The binder, an antibody Fv, covers a lysine-rich surface of loop and helix near the C-terminus of its target, a YokU family protein from Bacillaceae.

Target sequence: MECLWCEEEGAETFLNTVYWELPDGSRSIELKNVPSVKCRACGVDYQEEDIIEKIETQLLLVETKQLPSSVNYEDFIKMPRCLKKNYLK

Starting Fv: VH: EVQLQQSGPELVKPGASVKISCKASGYDFTIFEMNWMKQSPEKSLEWIGEIYPLIGETTDNQKFKAKATLTVDKSSSTAYMQLKSLTSEDSAVYYCARNSFLYWGQGTSVTVSS VL: DIVLTQSPASLAVSLGQRATISCRASESLLDEDNDDLQWYQQKPGQPPKVLIYAADLLGSGVPARFSGSGSGTDFSLNIHPVEEDDIAMYFCQQSVDDPLTFGGGTKLEIK

The two are predicted to dock like this:
């Protein structure tokens, strides 16, 4: 696939461990096995926009006091939301 | 620490109304939906509805739409449920619970006596 | 409304053994990536306490001897090993569709 940064062919999907700052800036959490992209040509790794939006939306809607310091992405996405509708617009 | 403190037991006559309170503390009351449940001795829990305190918008179980009215007072961080036209079938324990149901009030017993 | 049918209605288990409680839904509870099914424990005179979210995600502070499984319409709560503190009523609950609905409950007793 084409790399978002260098536009060369050679980007591949993989599962990565990333650190994500909470919206209030109080701390970061470790997210394991996040769907990610790595480019062999330029060496960058990143998450695609839809994955970033899922993570950031979930962080706005969950009870952050219940978040462990390290969590698997699939478990994190399953965490119950405190708002069923997104009233945050 | 999140807490939901409900008003005390009610003993009332048929045809009367009651207003149950649920006072929240330990979090921003306005941005978490509040739910109300009914539990009678012979039945499972029944969901009455929910209210979003910031704007006062409710989603009601159709079964309870004519029976229960949900309101909030943001200044006191208190949710209310009014039950009207009480009958013996309304005798139950009523709970408030914040989304996502980790935090529940202690319950309010309503007894409708003839 | 989505009907949740629990079985058995009552269960007696020896200390240290396994208790298994079943919940069957009248419609699939799968919502995109998750099954929106919760399990609750309720002791006399107390409000329900959540044990399991999303069919298999253990609630905060809940002992690991509780576990959930299943998908779609068939779900189970497992307790192993059963302890005296586990004497209670257990309910499943769905949050896929309004109105939210609960199962009829299962009473767990110790032999």

The structures and binding effects described here, however plausible, are computed rather than measured. Binder residues carry the prefix VH or VL, and unprefixed residues belong to the target. Numbering is sequential along each chain. Each mutant is built on and compared with the reference, the best design so far, which is initially the starting Fv.

VL L57M + VL L100Y scores above the starting Fv and becomes the reference. In CDR-L2, VL L57 lies against D75, K78 and M79, whereas the more flexible methionine keeps only K78. VL position 100, in CDR-L3, merely grazes K84 with either side chain. Elsewhere, VH N99 gains a hydrogen bond to the C82 backbone and VH E57 reaches Y87, while VH R98 loses its salt bridge with E63. Contacts at the replaced positions do not explain the gain.

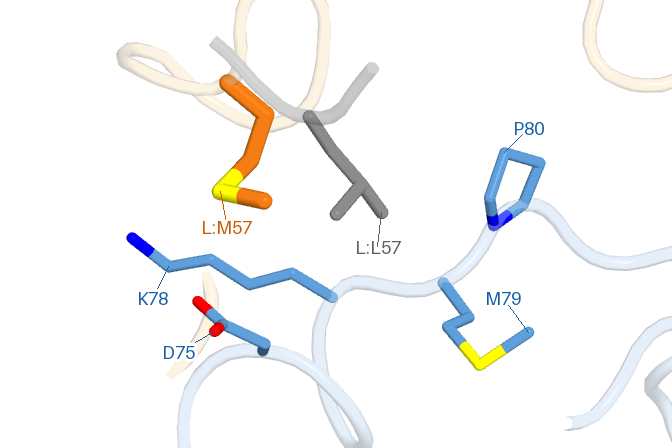
VL L57M is shown beside D75, K78, M79 and P80, with the old side chain gray, the new one orange and target residues blue. The close-ups each come from a single predicted structure, whose polar contacts are dashed; the text counts only contacts that most of the models share.

Predicted binding is stronger with VH E33A + VH Y52V + VL N34V, and these replacements are carried forward. Alanine in CDR-H1 gives up the glutamate's contacts with L83, K84 and Y87 but retains the main-chain hydrogen bond to C82. In CDR-H2, valine covers L83 and Y87 as tyrosine did, while the CDR-L1 valine adds nonpolar I77 to an existing K78 contact. VH E50 and VH T59 now hydrogen-bond to Y87, perhaps because smaller neighbors make room, and VL E32 pairs with K85.

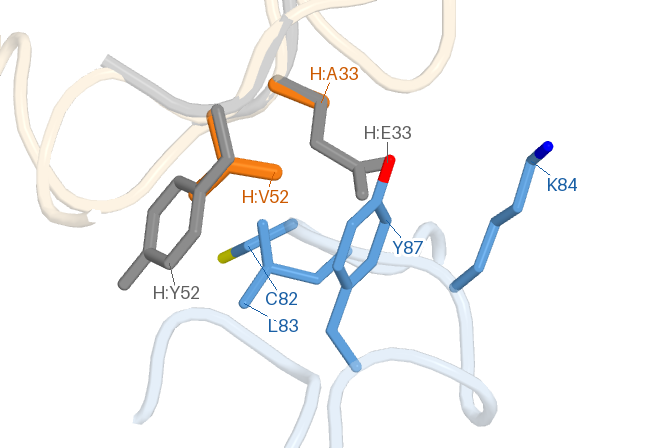
VH E33A + VH Y52V is shown with C82, L83, K84 and Y87.

VH N99I + VH S100E comes out behind the reference in the prediction. In CDR-H3, isoleucine cannot reproduce the asparagine's hydrogen bond to the C82 backbone and finds no lasting contact. The glutamate lies against R81, where serine met P80. A new salt bridge between VL E32 and R81 apparently does not offset these losses.

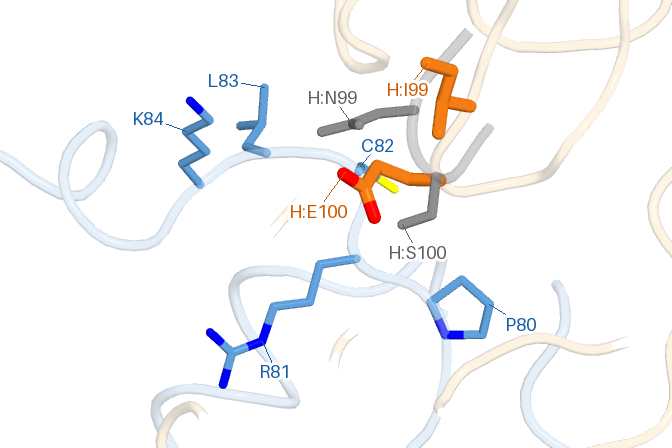
VH N99I + VH S100E is shown along the target segment from P80 to K84.

VL M57L + VL Y100L, which restores both starting leucines, is predicted to bind much worse. In the current reference, VL M57 touches D75 and K78, and VL Y100 rests against K84. The leucines preserve only the K78 contact. An aromatic ring may suit the long lysine side chain, although the paired reversion cannot show which position matters more.

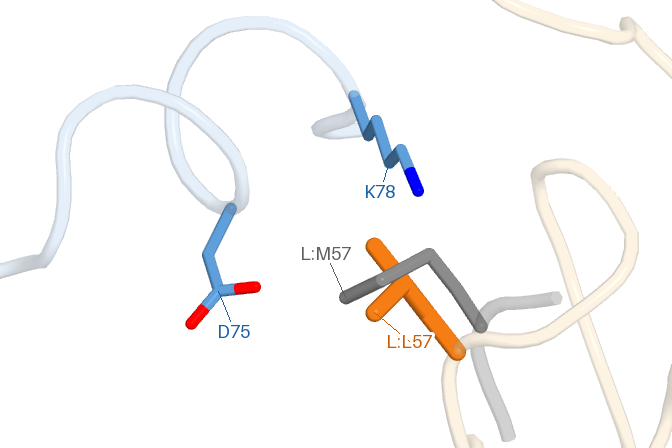
VL M57L is shown next to D75 and K78.

VH A33E + VL M57L scores far below the reference. The glutamate regains contacts with L83 and K84, but VH E50 and VH E57 let go of Y87, and VH V52 leaves L83. The leucine again misses D75. The larger VH side chain may disturb CDR-H2 packing, though the leucine, shared with the previous mutant, could also be responsible.

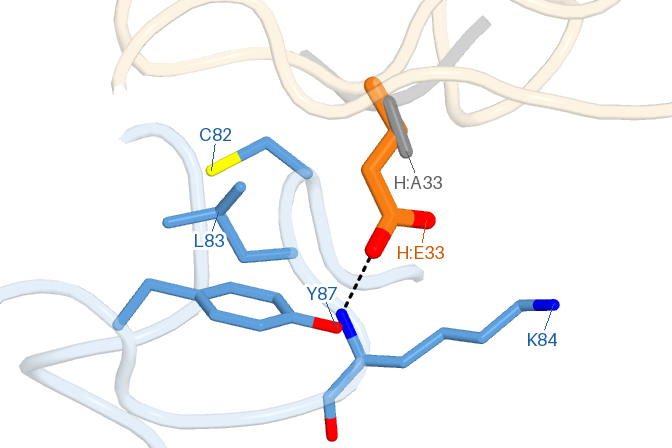
VH A33E is shown among C82, L83, K84 and Y87.

With VH E57I + VH N99S + VH S100G, predicted binding is weaker. VH S99 keeps the hydrogen bond to the C82 backbone and also bonds to that of R81. However, isoleucine only brushes Y87, and glycine gives up most of the contact with P80. Looser packing, possibly with a more mobile CDR-H3, seems to outweigh the added bond.

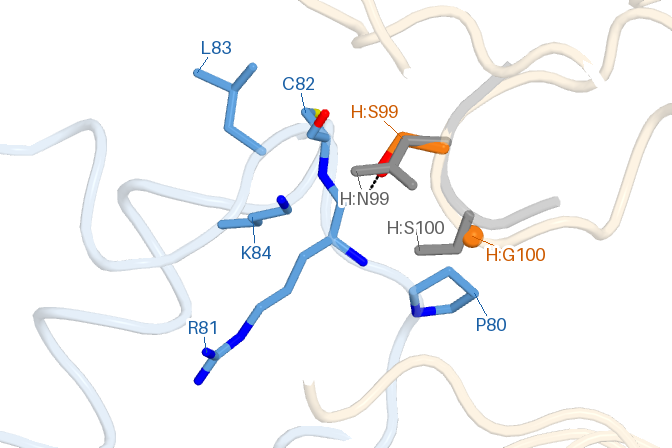
VH N99S + VH S100G is shown with target residues P80 through K84.

VH I31Y + VL Y53D falls far behind in the prediction. In the reference, VH I31 sits at the fringe of C82 and L83, while the framework residue VL Y53 lies on P80. The mutant cannot be placed reliably on the target, so its contacts are unknown. Exchanging an aromatic ring for a carboxylate beside a nonpolar proline is a plausible cost.

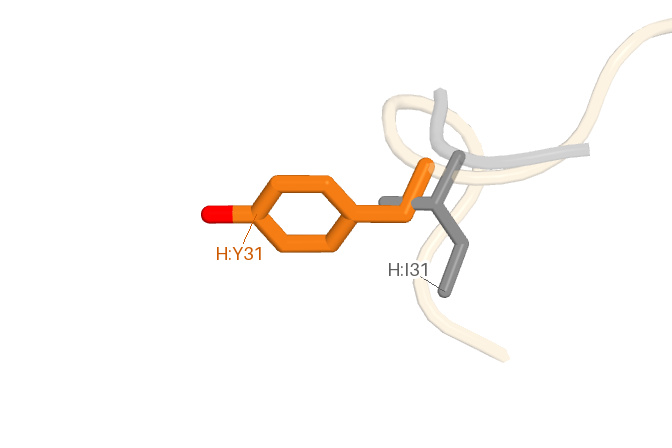
VH I31Y is shown with no target residue near enough to be drawn.

Predicted binding is much weaker for VH I31R + VH E50K + VL E32N. The replacements remove the glutamates that pair with K84 and K85, of which VH E50 also hydrogen-bonds to Y87, and add an arginine at the rim. No dependable binding mode emerges, but a more positive binder would be expected to suit this lysine-rich segment poorly.

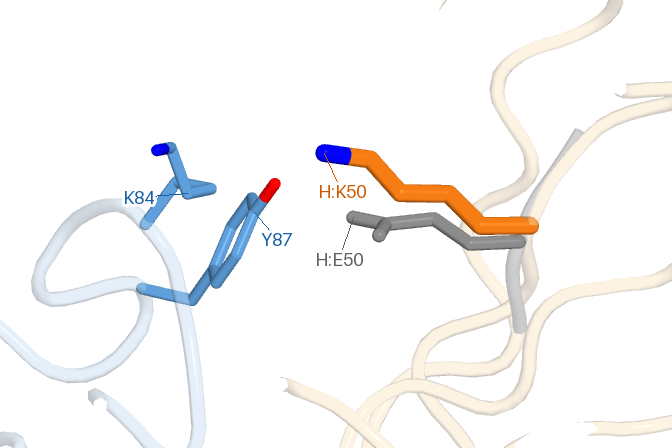
VH E50K is shown beside K84 and Y87.

VH E57D + VH T59N + VL D98N scores about level with the reference and is not retained. Both new CDR-H2 residues only skim Y87, and K84 loses its salt bridges with VL D98 and VH E50. K84 instead pairs with VL D36 and hydrogen-bonds to the VL S95 backbone, an exchange that may compensate.

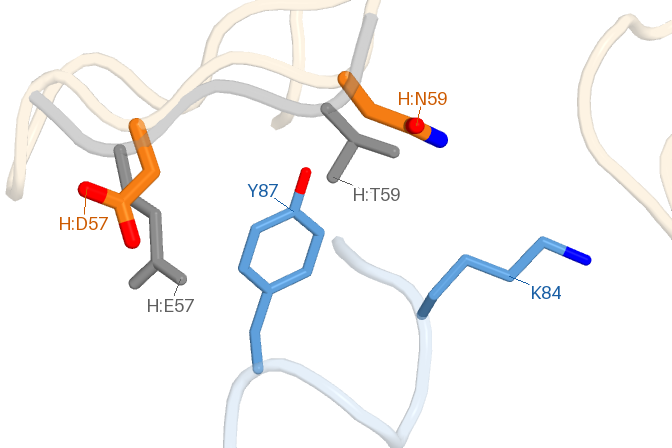
VH E57D + VH T59N is shown near K84 and Y87.

VH V52S + VL Y53A is predicted to bind far worse, and its position on the target is uncertain. Serine offers less nonpolar surface than the valine that meets L83 and Y87, and alanine lacks the ring that meets P80. Lost packing at either site could account for the drop.

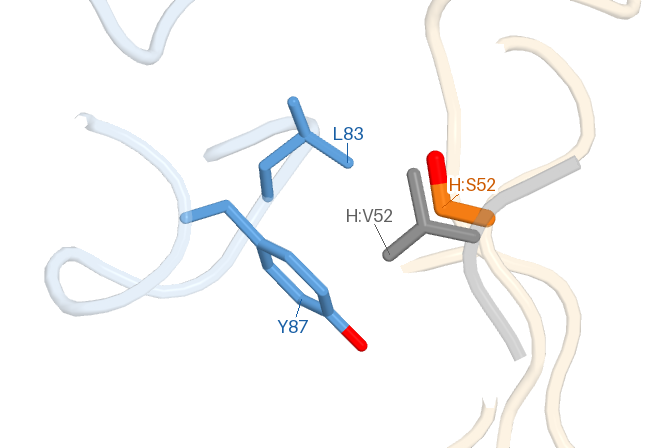
VH V52S is shown with L83 and Y87.

VH V52I + VH N99F leaves predicted binding essentially unchanged, so the reference stands. Isoleucine preserves the valine's contacts with L83 and Y87. Phenylalanine forfeits the hydrogen bond to C82 but spreads along R81, C82, L83 and K84. This broader packing may balance the missing bond and other losses, including the salt bridge from VH E50 to K84.

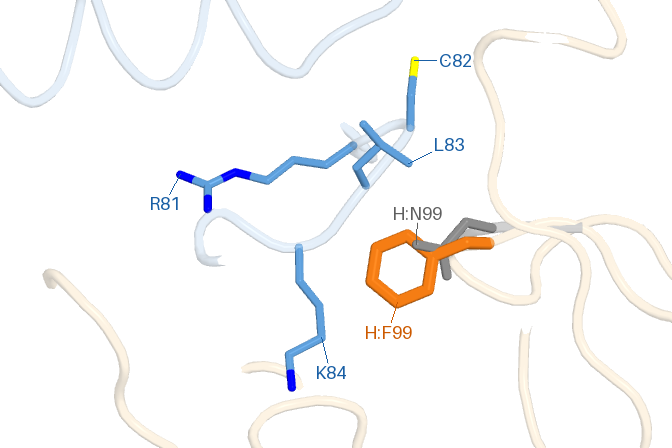
VH N99F is shown alongside R81, C82, L83 and K84.

VH V52D + VH I55T scores well below the reference. Aspartate loses the valine's hold on Y87 and scarcely reaches L83, while threonine drops an already marginal Y87 contact. VH E50 also disengages from K84 and Y87, and VH E57 from Y87. A charge facing leucine and an aromatic ring probably unsettles this part of the interface.

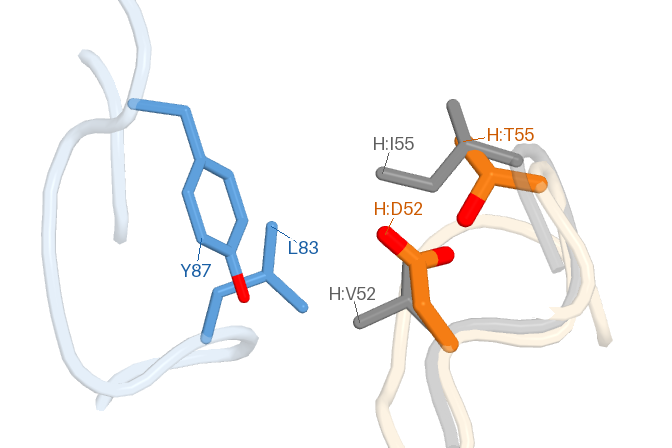
VH V52D + VH I55T is shown opposite L83 and Y87.

For VL V34T + VL Y53K, predicted binding is far weaker. Threonine puts a hydroxyl where valine meets I77 and K78, and lysine puts a flexible, charged chain where tyrosine meets P80. Both plausibly erode nonpolar packing, but the modelled complex is too uncertain to show new contacts.

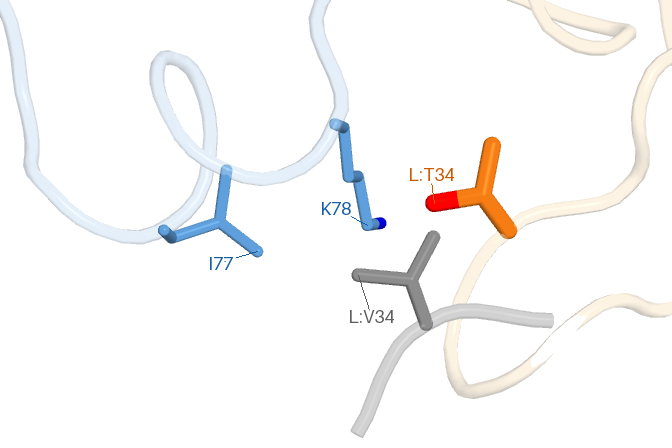
VL V34T is shown beside I77 and K78.

VL E32D + VL A54E + VL M57Y comes out far behind in the prediction, with no trustworthy placement on the target. The aspartate shortens the side chain that pairs with K85. The other replacements add bulk where alanine and methionine fit against K78, so crowding there is a possible cause.

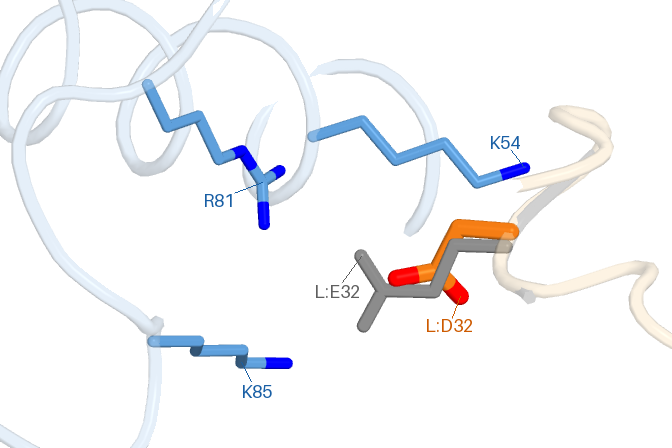
VL E32D is shown near K54, R81 and K85, with the mutant overlaid on the reference pose.

VH L102D + VL P99T is predicted to bind better and becomes the reference. The CDR-H3 aspartate abandons the leucine's contact with P80 and finds no stable target partner. In CDR-L3, where proline made no lasting contact, the backbone of VL T99 hydrogen-bonds to K84, as do those of VL S95 and VL D97. K84 loses its salt bridges with VH E50 and VL D98, the latter now touching N86, and VH N99 loses its bond to C82. Backbone oxygens can hold a lysine amine well, which may explain the gain, but neither replacement is tested alone.

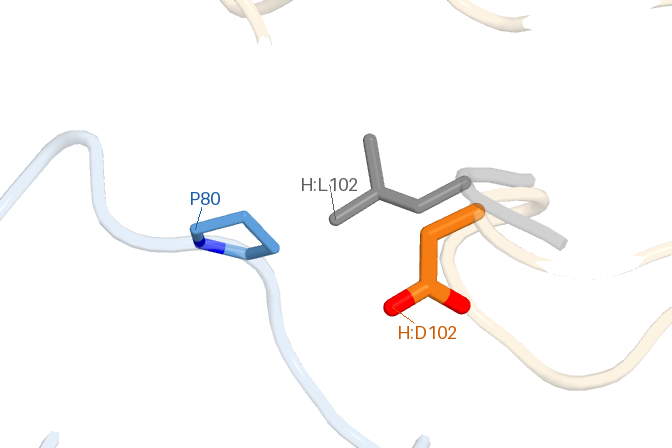
VH L102D is shown with P80.

VL E32T + VL Y53F + VL A54W scores far below this reference. Threonine reduces the K85 salt bridge to a hydrogen bond, phenylalanine meets K78 instead of P80, and tryptophan contacts I77 and R81 where alanine touched K78. The Fv shifts, separating VH S100 from P80 and VL V34 from I77, and bringing VH D28 near the like-charged E63. The bulky tryptophan may drive this displacement.

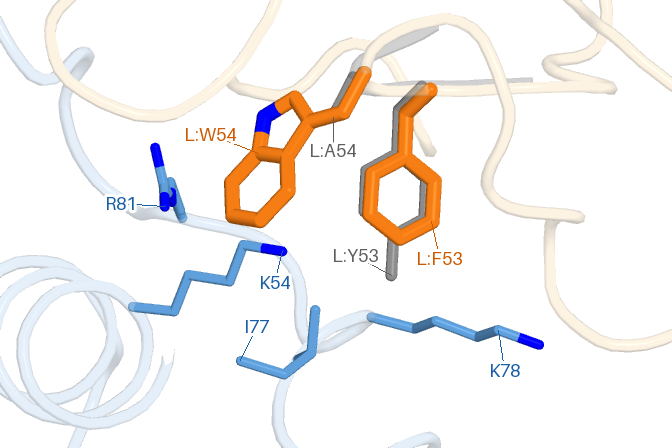
VL Y53F + VL A54W is shown with K54, I77, K78 and R81, with the reference binder overlaid on the new pose.

The best design overall carries VH E33A + VH Y52V + VH L102D + VL N34V + VL L57M + VL P99T + VL L100Y. It is predicted to bind much better than the starting Fv, and its interface is modelled with moderate confidence.

Final Fv: VH: EVQLQQSGPELVKPGASVKISCKASGYDFTIFAMNWMKQSPEKSLEWIGEIVPLIGETTDNQKFKAKATLTVDKSSSTAYMQLKSLTSEDSAVYYCARNSFDYWGQGTSVTVSS VL: DIVLTQSPASLAVSLGQRATISCRASESLLDEDVDDLQWYQQKPGQPPKVLIYAADMLGSGVPARFSGSGSGTDFSLNIHPVEEDDIAMYFCQQSVDDTYTFGGGTKLEIK

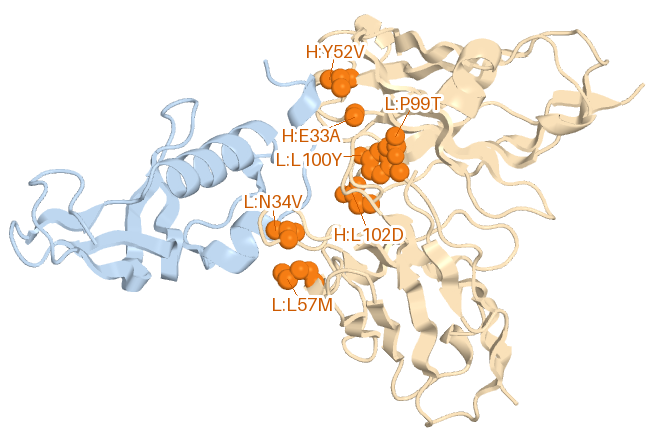
The final complex is shown with the target pale blue, the binder pale orange and side chains that differ from the start as orange spheres.

The predictions favor a binder that packs closely along the target from I77 to Y87 and gives its lysines polar partners. Because replacements always come in groups, single-position preferences remain inferences. L83 and Y87 suit valine or isoleucine at VH 52, with a small residue at VH 33 bonding to the C82 backbone. P80 suits tyrosine at VL 53, and the helix around K78 suits VL V34, VL A54, VL D56 and VL M57. K84 is best served by the CDR-L3 backbone, with threonine at VL 99 and tyrosine at VL 100, while K85 pairs with VL E32. VH 99 appears to accept either a hydrogen-bonding asparagine or a broadly packing phenylalanine. The predictions disfavor combinations that put serine or aspartate at VH 52, replace VL Y53, return leucine to VL 57, add bulk at VL 54, or bring positive charge toward K84 and K85.